# Fitting a nanobody to a bacterial STAS domain

A surface that mixes hydrocarbon, exposed backbone and charged groups poses a chemical problem: a binder must cover the nonpolar parts while replacing the hydrogen bonds that polar groups made with water. The target here, a STAS domain-containing protein from the Terrabacteria group, presented such a surface on its helices and loops. All structures and binding effects described below were computed rather than measured.

Target sequence: MNTTVDLSTPGVPVVALDGELDASNYRALIALGQQLYADGARRLVLDMSALSYMASSGIVALHSLALVFGGHEPPDPEAGWQAIHEVSTDVAQGGPVDHLRLVSPGPAVARTLERTGLTGMLPVFESREAALAG

Starting nanobody: QVQLQESGGGLVQAGGSLRLSCAASGSSFIVLEMGWYRQAPGKLRELVAAITLFGITKYADSVKGRFTISRDNAKNTVYLQMNSLKAEDTAVYYCNADAKKEYDEDEYWGQGTQVTVSS

In silico complex, binder last:
């Protein structure tokens, strides 16, 4: 998976995901989000328009990014599959959030987001412009 | 491999209550959606209730207001609280789960548990 970071909008980085989000790269995405937060960002936009597939570890990454940008500690990424079970444990703490915004997930990724219930918790936008406007 | 274990069925009087539970076990998986279907003799299997990983619920119209689905993600367990039971609720109740591994997603079914509502 290739990632690009657009910092044109002050305080709101846009991270574009190109390819497949899976166990080989999900930790790097979490680390990128942690670095962006440490650098002062308080809202993250994920452009998923070129994301062709999202594995179960991608669900961990999205949940962890929501926690990071909410000012919380994410699950330990070194726990491997145990981190995935920890995401399942922390779900009851979730509510609607606005500090992680998703853009243009394709049909397969959108189905996964719906079946997890993430579409009810993380706002999904049709474009970067829409995600940055509010 | 994911396995589903149901419990909590039985015989109950009309107007009574039962609580079903279903635990998913296995390794290296996330359960996306869990729920309950039921099948009465001579009828098609129908959705009763389902709940997503992050807690979004859906219910059949025939059970809204009487049944409540909930989920304990630490235990990978779903519960169905069934109140104000009617004779029409008599059926075999099947646990259903969609589980996602890293590169694989499959649907799983329990063996079923009988719920019988007597008048």
């Amino acid at each position: 998976m290739n990632t690009t970071v657009d910092l044109s909008t002050p305080g709101v980085p846009v991270v574009a995901l190109d390819g497949e989000l899976d166990a080989s790269n999900y930790r790097a995405l979490i680390a990128l989000g942690q670095q962006l937060y440490a650098d002062g960002a308080r809202r993250l936009v994920l452009d998923m328009s070129a994301l062709s597939y999202m594995a179960s570890s991608g669900i961990v990454a999205l949940h962890s990014l929501a926690l990071v940008f909410g000012g919380h500690e994410p699950p330990d990424p070194e726990a491997g599959w145990q981190a995935i079970h920890e995401v399942s444990t922390d779900v009851a703490q979730g509510g609607p959030v606005d500090h992680l915004r998703l853009v243009s997930p394709g049909p397969a990724v959108a189905r996964t987001l719906e079946r997890t219930g993430l579409t009810g918790m993380l706002p999904v936008f049709e474009s970067r412009e829409a995600a940055l406007a509010g | 491999q994911v396995q589903l274990q149901e419990s909590g069925g039985g015989l109950v009087q009309a107007g009574g209550s039962l609580r079903l539970s279903c635990a998913a076990s296995g390794s290296s998986f996330i359960v996306l959606e869990m729920g309950w279907y039921r099948q009465a003799p001579g009828k098609l299997r129908e959705l009763v209730a389902a709940i997503t990983l992050f807690g979004i619920t859906k219910y059949a119209d025939s059970v809204k207001g009487r049944f409540t689905i909930s989920r304990d993600n630490a235990k990978n367990t779903v519960y169905l609280q069934m109140n104000s039971l009617k004779a029409e609720d008599t059926a075999v109740y099947y646990c259903n789960a969609d589980a996602k591994k890293e590169y694989d997603e499959d649907e799983y079914w329990g063996q079923g548990t009988q719920v019988t509502v007597s008048s």

Residues are numbered sequentially along each chain, without an antibody numbering scheme. Each candidate carried changes to the nanobody and was compared with the template, the best design up to that point.

## CDR2 and the surrounding loops

The first candidate combined T52R with Y103L. In CDR2, T52 lay against target R115, T116 and G117 and hydrogen-bonded to the T116 backbone, while Y103 in CDR3 only grazed target D22 and Y53. Predicted binding was greatly reduced, and no reliable bound arrangement emerged. A long, positive arginine may have fitted poorly so near the target's backbone and R115, although the loss of the tyrosine could also have mattered.

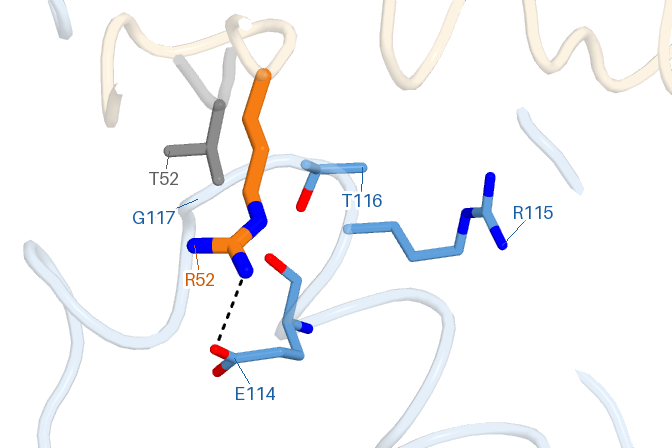
T52R is shown near target E114, R115, T116 and G117, with the old side chain gray, the new one orange and target residues blue. In every panel, a dashed line is a polar contact in that particular model; only those that persist from model to model count as bonds in the text.

Next came F54L and E105Q. F54 sat among target I59, H63, V91, T116, L118 and M121, with a backbone hydrogen bond to T116, and E105 in CDR3 formed a salt bridge with target R111. The pair was predicted to be harmful, leaving the nanobody's placement uncertain. Leucine offers less surface than an aromatic ring and glutamine has no charge, so either could have been responsible.

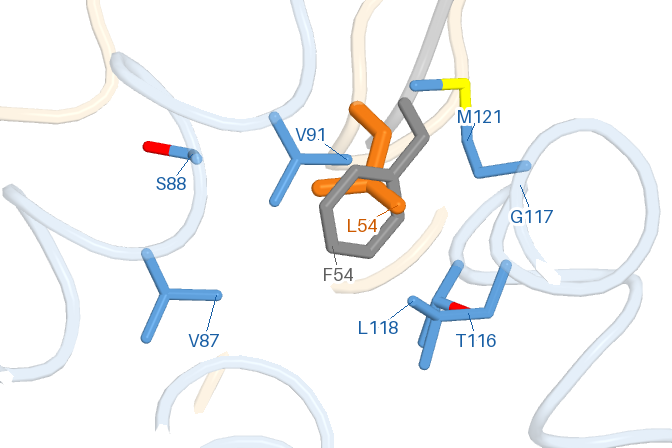
F54L is shown with target V87, S88, V91, T116, L118 and M121.

F29G was tested alongside E102Y. F29 in CDR1 brushed target W81 and H85, whereas E102 in CDR3 hydrogen-bonded to target A23, Y53, S56 and S57. The predicted effect was strongly deleterious, and the complex could not be modelled with confidence. Tyrosine probably could not reproduce a carboxylate's hydrogen bonds, and glycine may have loosened CDR1.

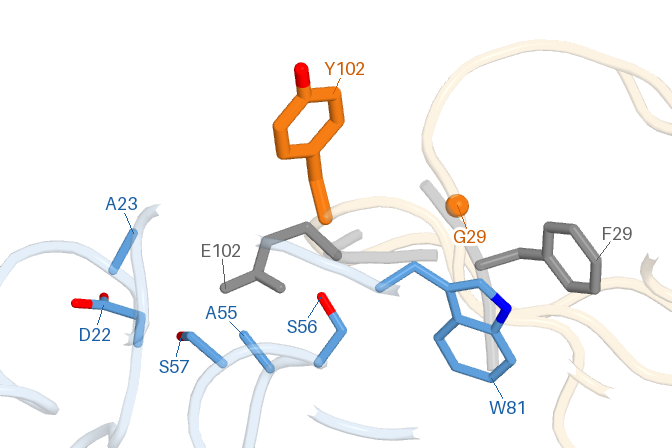
E102Y and F29G are shown with target D22, A23, A55, S56, S57 and W81.

F54N and I56N placed amides in CDR2, replacing the ring in the largely nonpolar site and an isoleucine that rested on target G117. Predicted binding was sharply reduced, with no dependable model of the contacts. Small polar groups would be expected to cover this surface poorly and to be costly to remove from water.

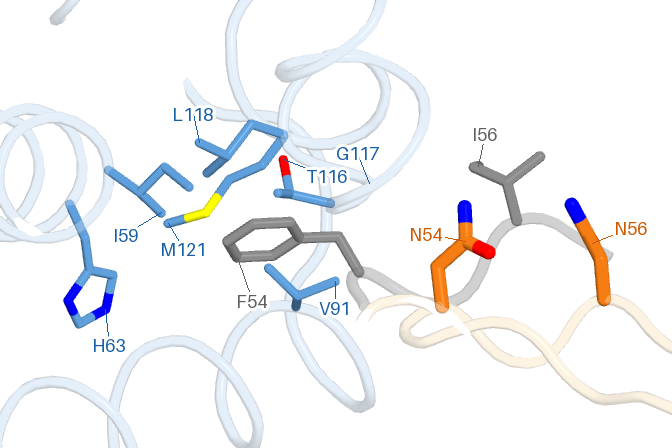
F54N and I56N are shown with target I59, H63, V91, T116, G117, L118 and M121.

## The surface around target H63

F29Y and F54Y each added a hydroxyl, one to the ring skimming target W81 and H85, the other to the ring between target H63 and L118. Predicted binding was greatly improved, and this candidate became the template. Y54 hydrogen-bonded to H63, kept the backbone bond to T116 and reached target S88 and G117, while Y29 remained peripheral. Elsewhere, nanobody V31 gained a backbone hydrogen bond to H85, and E102 rearranged its bonds. Satisfying the histidine while preserving aromatic packing was a plausible explanation, though neither change was tested alone.

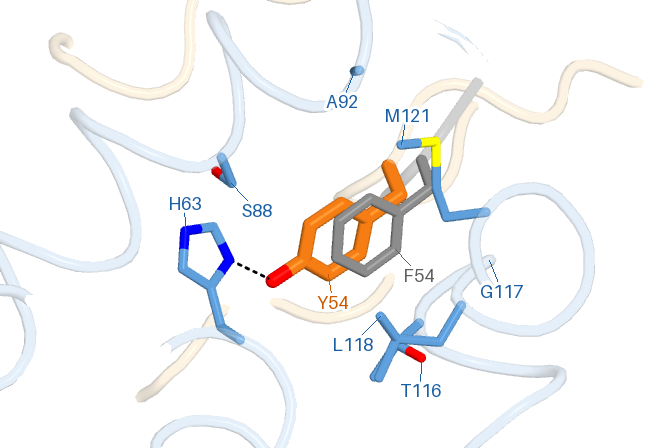
F54Y is shown with target H63, S88, A92, T116, G117, L118 and M121.

The following candidate carried Y54L and E105Q, replacing the tyrosine bonded to target H63 and the glutamate paired with target R111. This was predicted to be very harmful, and it yielded no trustworthy complex. Leucine could supply neither the ring nor the hydroxyl, but because it was again accompanied by E105Q, their effects could not be separated.

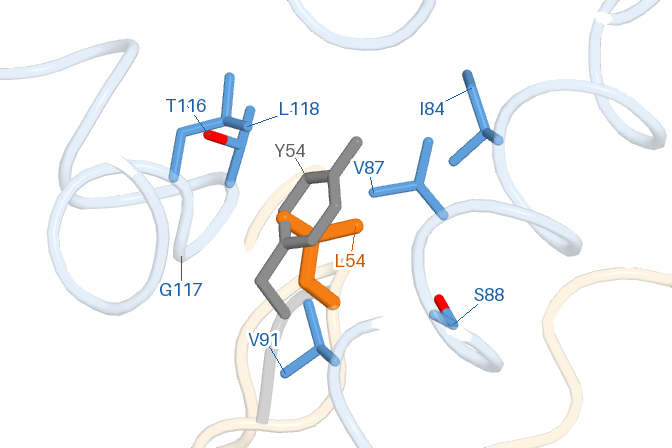
Y54L is shown with target I84, V87, S88, V91, T116, G117 and L118.

## Charged groups at the interface

S28V and E33Q both lay in CDR1, where S28 made glancing contact with target W81 and E33 formed a salt bridge with target R115. Predicted binding was much reduced. V28 stayed marginal, Q33 hardly reached R115, and the bond from V31 to target H85 disappeared. Glutamine resembles glutamate in size, so the missing charge was the likeliest cause.

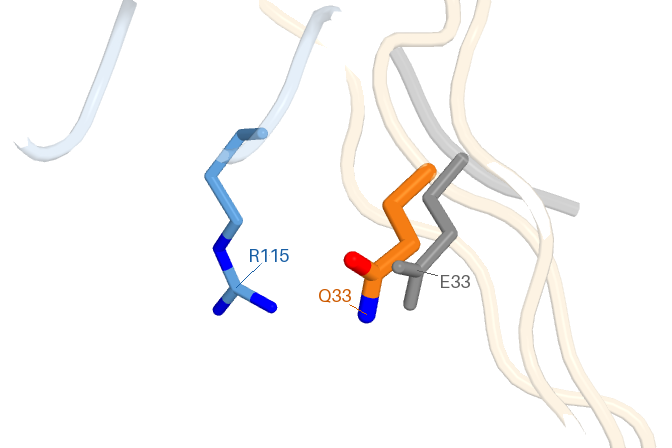
E33Q is shown with target R115.

S28F enlarged the same serine beside target W81, while D98E lengthened a CDR3 aspartate that was salt-bridged to target R115. The combination was predicted to be deleterious. F28 found no lasting contact and E98 retained the salt bridge, while a backbone bond to target S56 shifted from nanobody E102 to K101. These contacts did not clearly explain the loss.

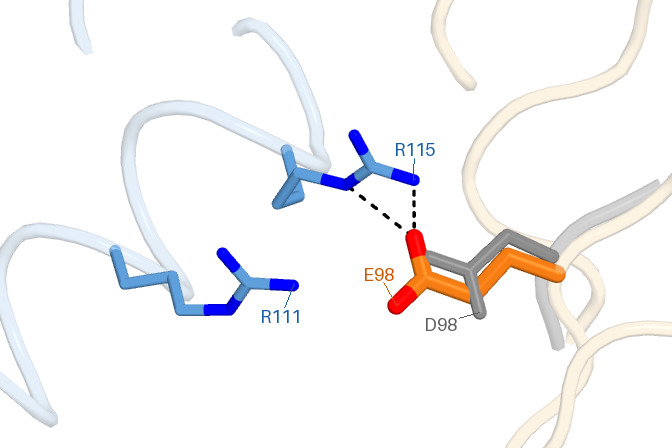
D98E is shown with target R111 and R115.

L32V was paired with Y103D. L32 in CDR1 leaned on target R115; in this template, Y103 hydrogen-bonded to target E20 and D22 and also lay against Y53 and A55. A large reduction in binding was predicted. V32 touched target T116 instead of R115, and D103 kept only slight contact with Y53. The aspartate probably hurt by removing the ring and bringing negative charge toward an acidic patch, though the shorter valine may have contributed.

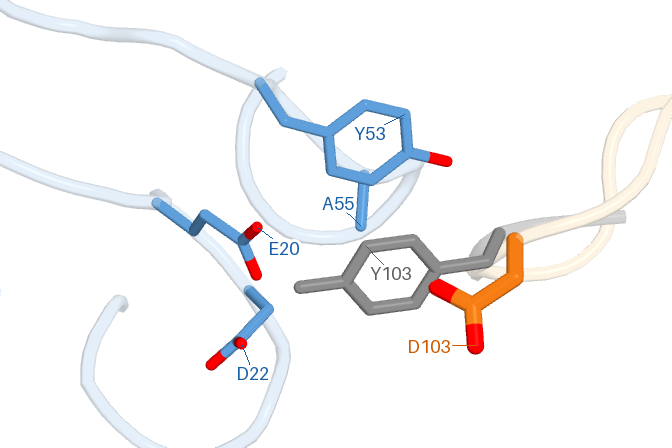
Y103D is shown with target E20, D22, Y53 and A55.

## CDR1 and CDR2 against the helices

L32P and L53F altered the leucine beside target R115 and a CDR2 leucine that contacted target S88 and T116. Together they were predicted to be strongly harmful. P32 touched R115 and T116, and F53 lay against target I84, H85 and S88 while keeping its backbone bond to T116. However, V31 lost its bond to H85, and E102 lost its backbone bonds to target S56. The rigid proline or the bulkier ring may have shifted the loops.

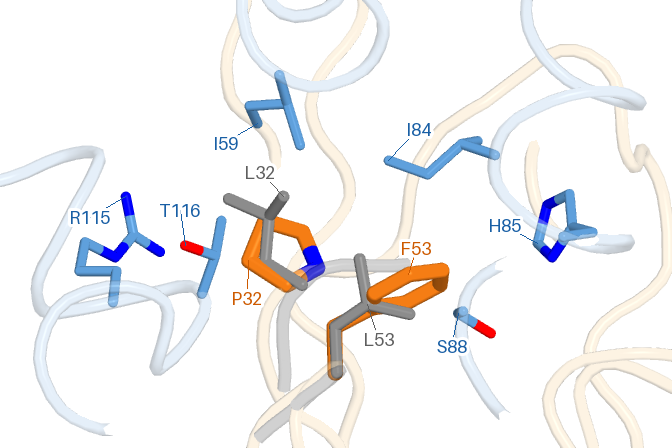
L53F and L32P are shown with target I59, I84, H85, S88, R115 and T116.

Another candidate joined I30M to L32G. I30 nestled against target S56, I59 and W81, and L32 against R115. Predicted binding was severely reduced, and the nanobody had no well-defined position. Exchanging a branched side chain for a flexible one, while deleting another nearby, may have left CDR1 without a firm nonpolar face.

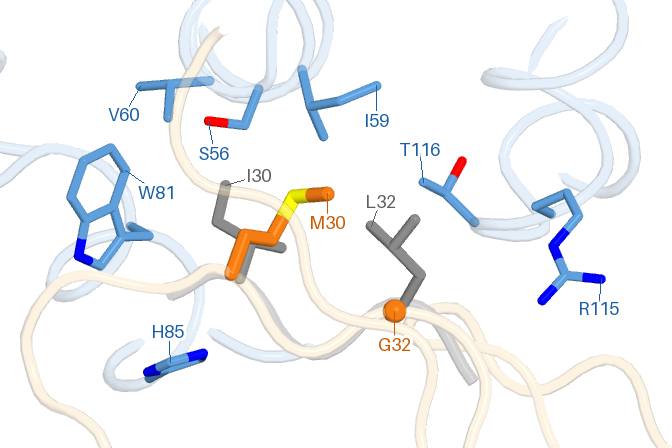
I30M and L32G are shown with target S56, I59, V60, W81, H85, R115 and T116.

I30H and V31H replaced that same isoleucine and its neighbor, whose backbone hydrogen-bonded to target H85. These changes were predicted to be highly deleterious, with no convincing bound structure. Polar imidazole rings probably suited the surface around target I59 and W81 less well than compact hydrocarbon did.

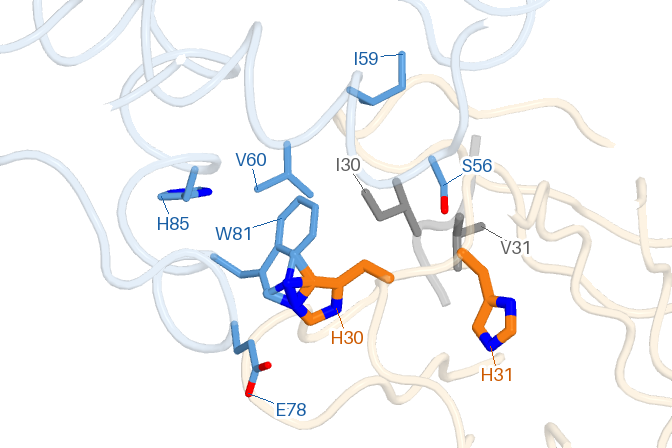
I30H and V31H are shown with target S56, I59, V60, E78, W81 and H85.

L32M and G55M introduced methionines at the leucine touching target R115 and at a CDR2 glycine with no persistent target contact. The pair was predicted to be beneficial and was carried into the template. M32 contacted both R115 and T116, and M55 reached target T89 and A92. Since proline at 32 had also touched R115 and T116, those contacts alone were no guarantee. Methionine's length and flexibility may have allowed an easier fit, or the gain may have come from the surface newly covered by M55.

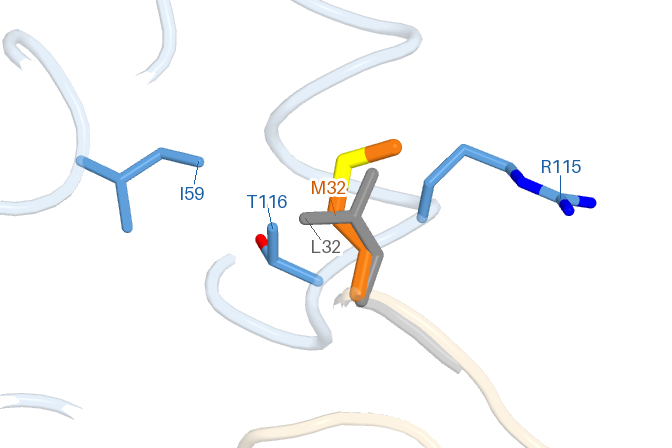
L32M is shown with target I59, R115 and T116.

## CDR3 and the target's charged patches

D98G removed the aspartate paired with target R115, and E107D shortened a glutamate that had no regular target partner. Predicted binding was improved, so both changes entered the template. G98 scarcely contacted R115, but D107 now formed a salt bridge with it. Nanobody M32 also reached target I59, and Y54 gained contact with target V91. Glycine may have made room for this arrangement, with the arginine's need for an acidic partner met from another position.

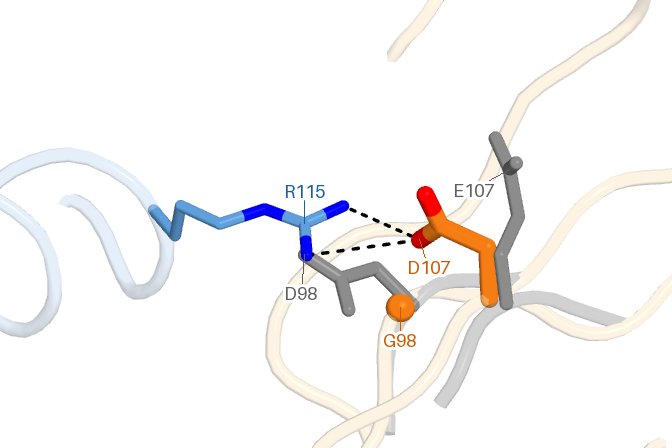
D98G and E107D are shown with target R115.

Y29E and Y103R replaced the tyrosine at the edge of target W81 and H85 and the one hydrogen-bonded to target E20 and D22. Predicted binding was reduced. E29 remained peripheral, and R103 formed salt bridges with both acids but no longer covered target A55. The contacts of M32 with target I59, Y54 with V91 and K100 with Y53 also lapsed. Exposed salt bridges may not have repaid the lost packing, although E29 could have shared the blame.

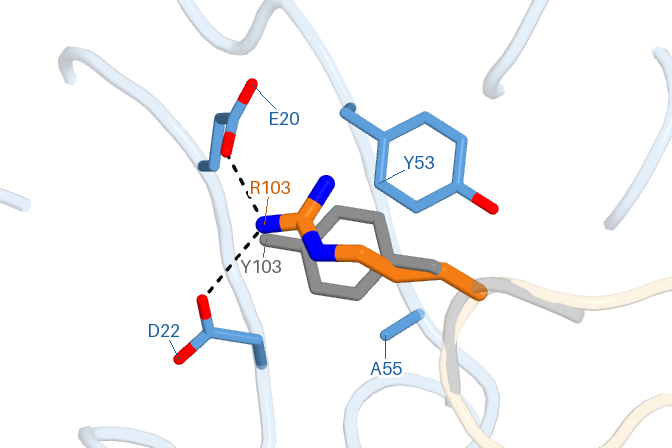
Y103R is shown with target E20, D22, Y53 and A55.

## What the target asks of a binder

The best design carried F29Y, L32M, F54Y, G55M, D98G and E107D. Its interface was modelled with confidence, and its predicted binding was greatly improved over the start.

Final nanobody: QVQLQESGGGLVQAGGSLRLSCAASGSSYIVMEMGWYRQAPGKLRELVAAITLYMITKYADSVKGRFTISRDNAKNTVYLQMNSLKAEDTAVYYCNAGAKKEYDEDDYWGQGTQVTVSS

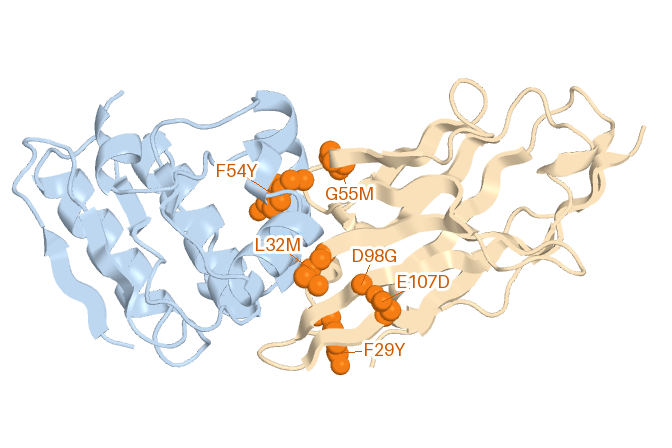
The whole final complex is shown with the target pale blue, the nanobody pale orange and the side chains that differ from the start as orange spheres.

Because changes came in pairs, preferences at single positions remain inferences. In CDR2, the predictions favored an aromatic ring at 54, preferably a tyrosine able to bond to target H63, with T52 and the backbone of 53 and 54 engaging target T116. They favored aliphatic residues at 30 and 31, and methionines at 32 and 55 to extend the coverage of the helices.

Target R111 and R115 were best met by acidic groups, supplied by nanobody E33, E105 and D107, with glycine at 98. The predictions also favored keeping E102 for its hydrogen bonds to target A23, S56 and S57, and Y103 for combining ring packing with hydrogen bonds to target E20 and D22.

The models argued against arginine at 52, leucine or asparagine at 54, valine, proline or glycine at 32, and neutral amides in place of the acids at 33 and 105. They also cautioned against trading the ring at 103 for a charge, even a complementary one.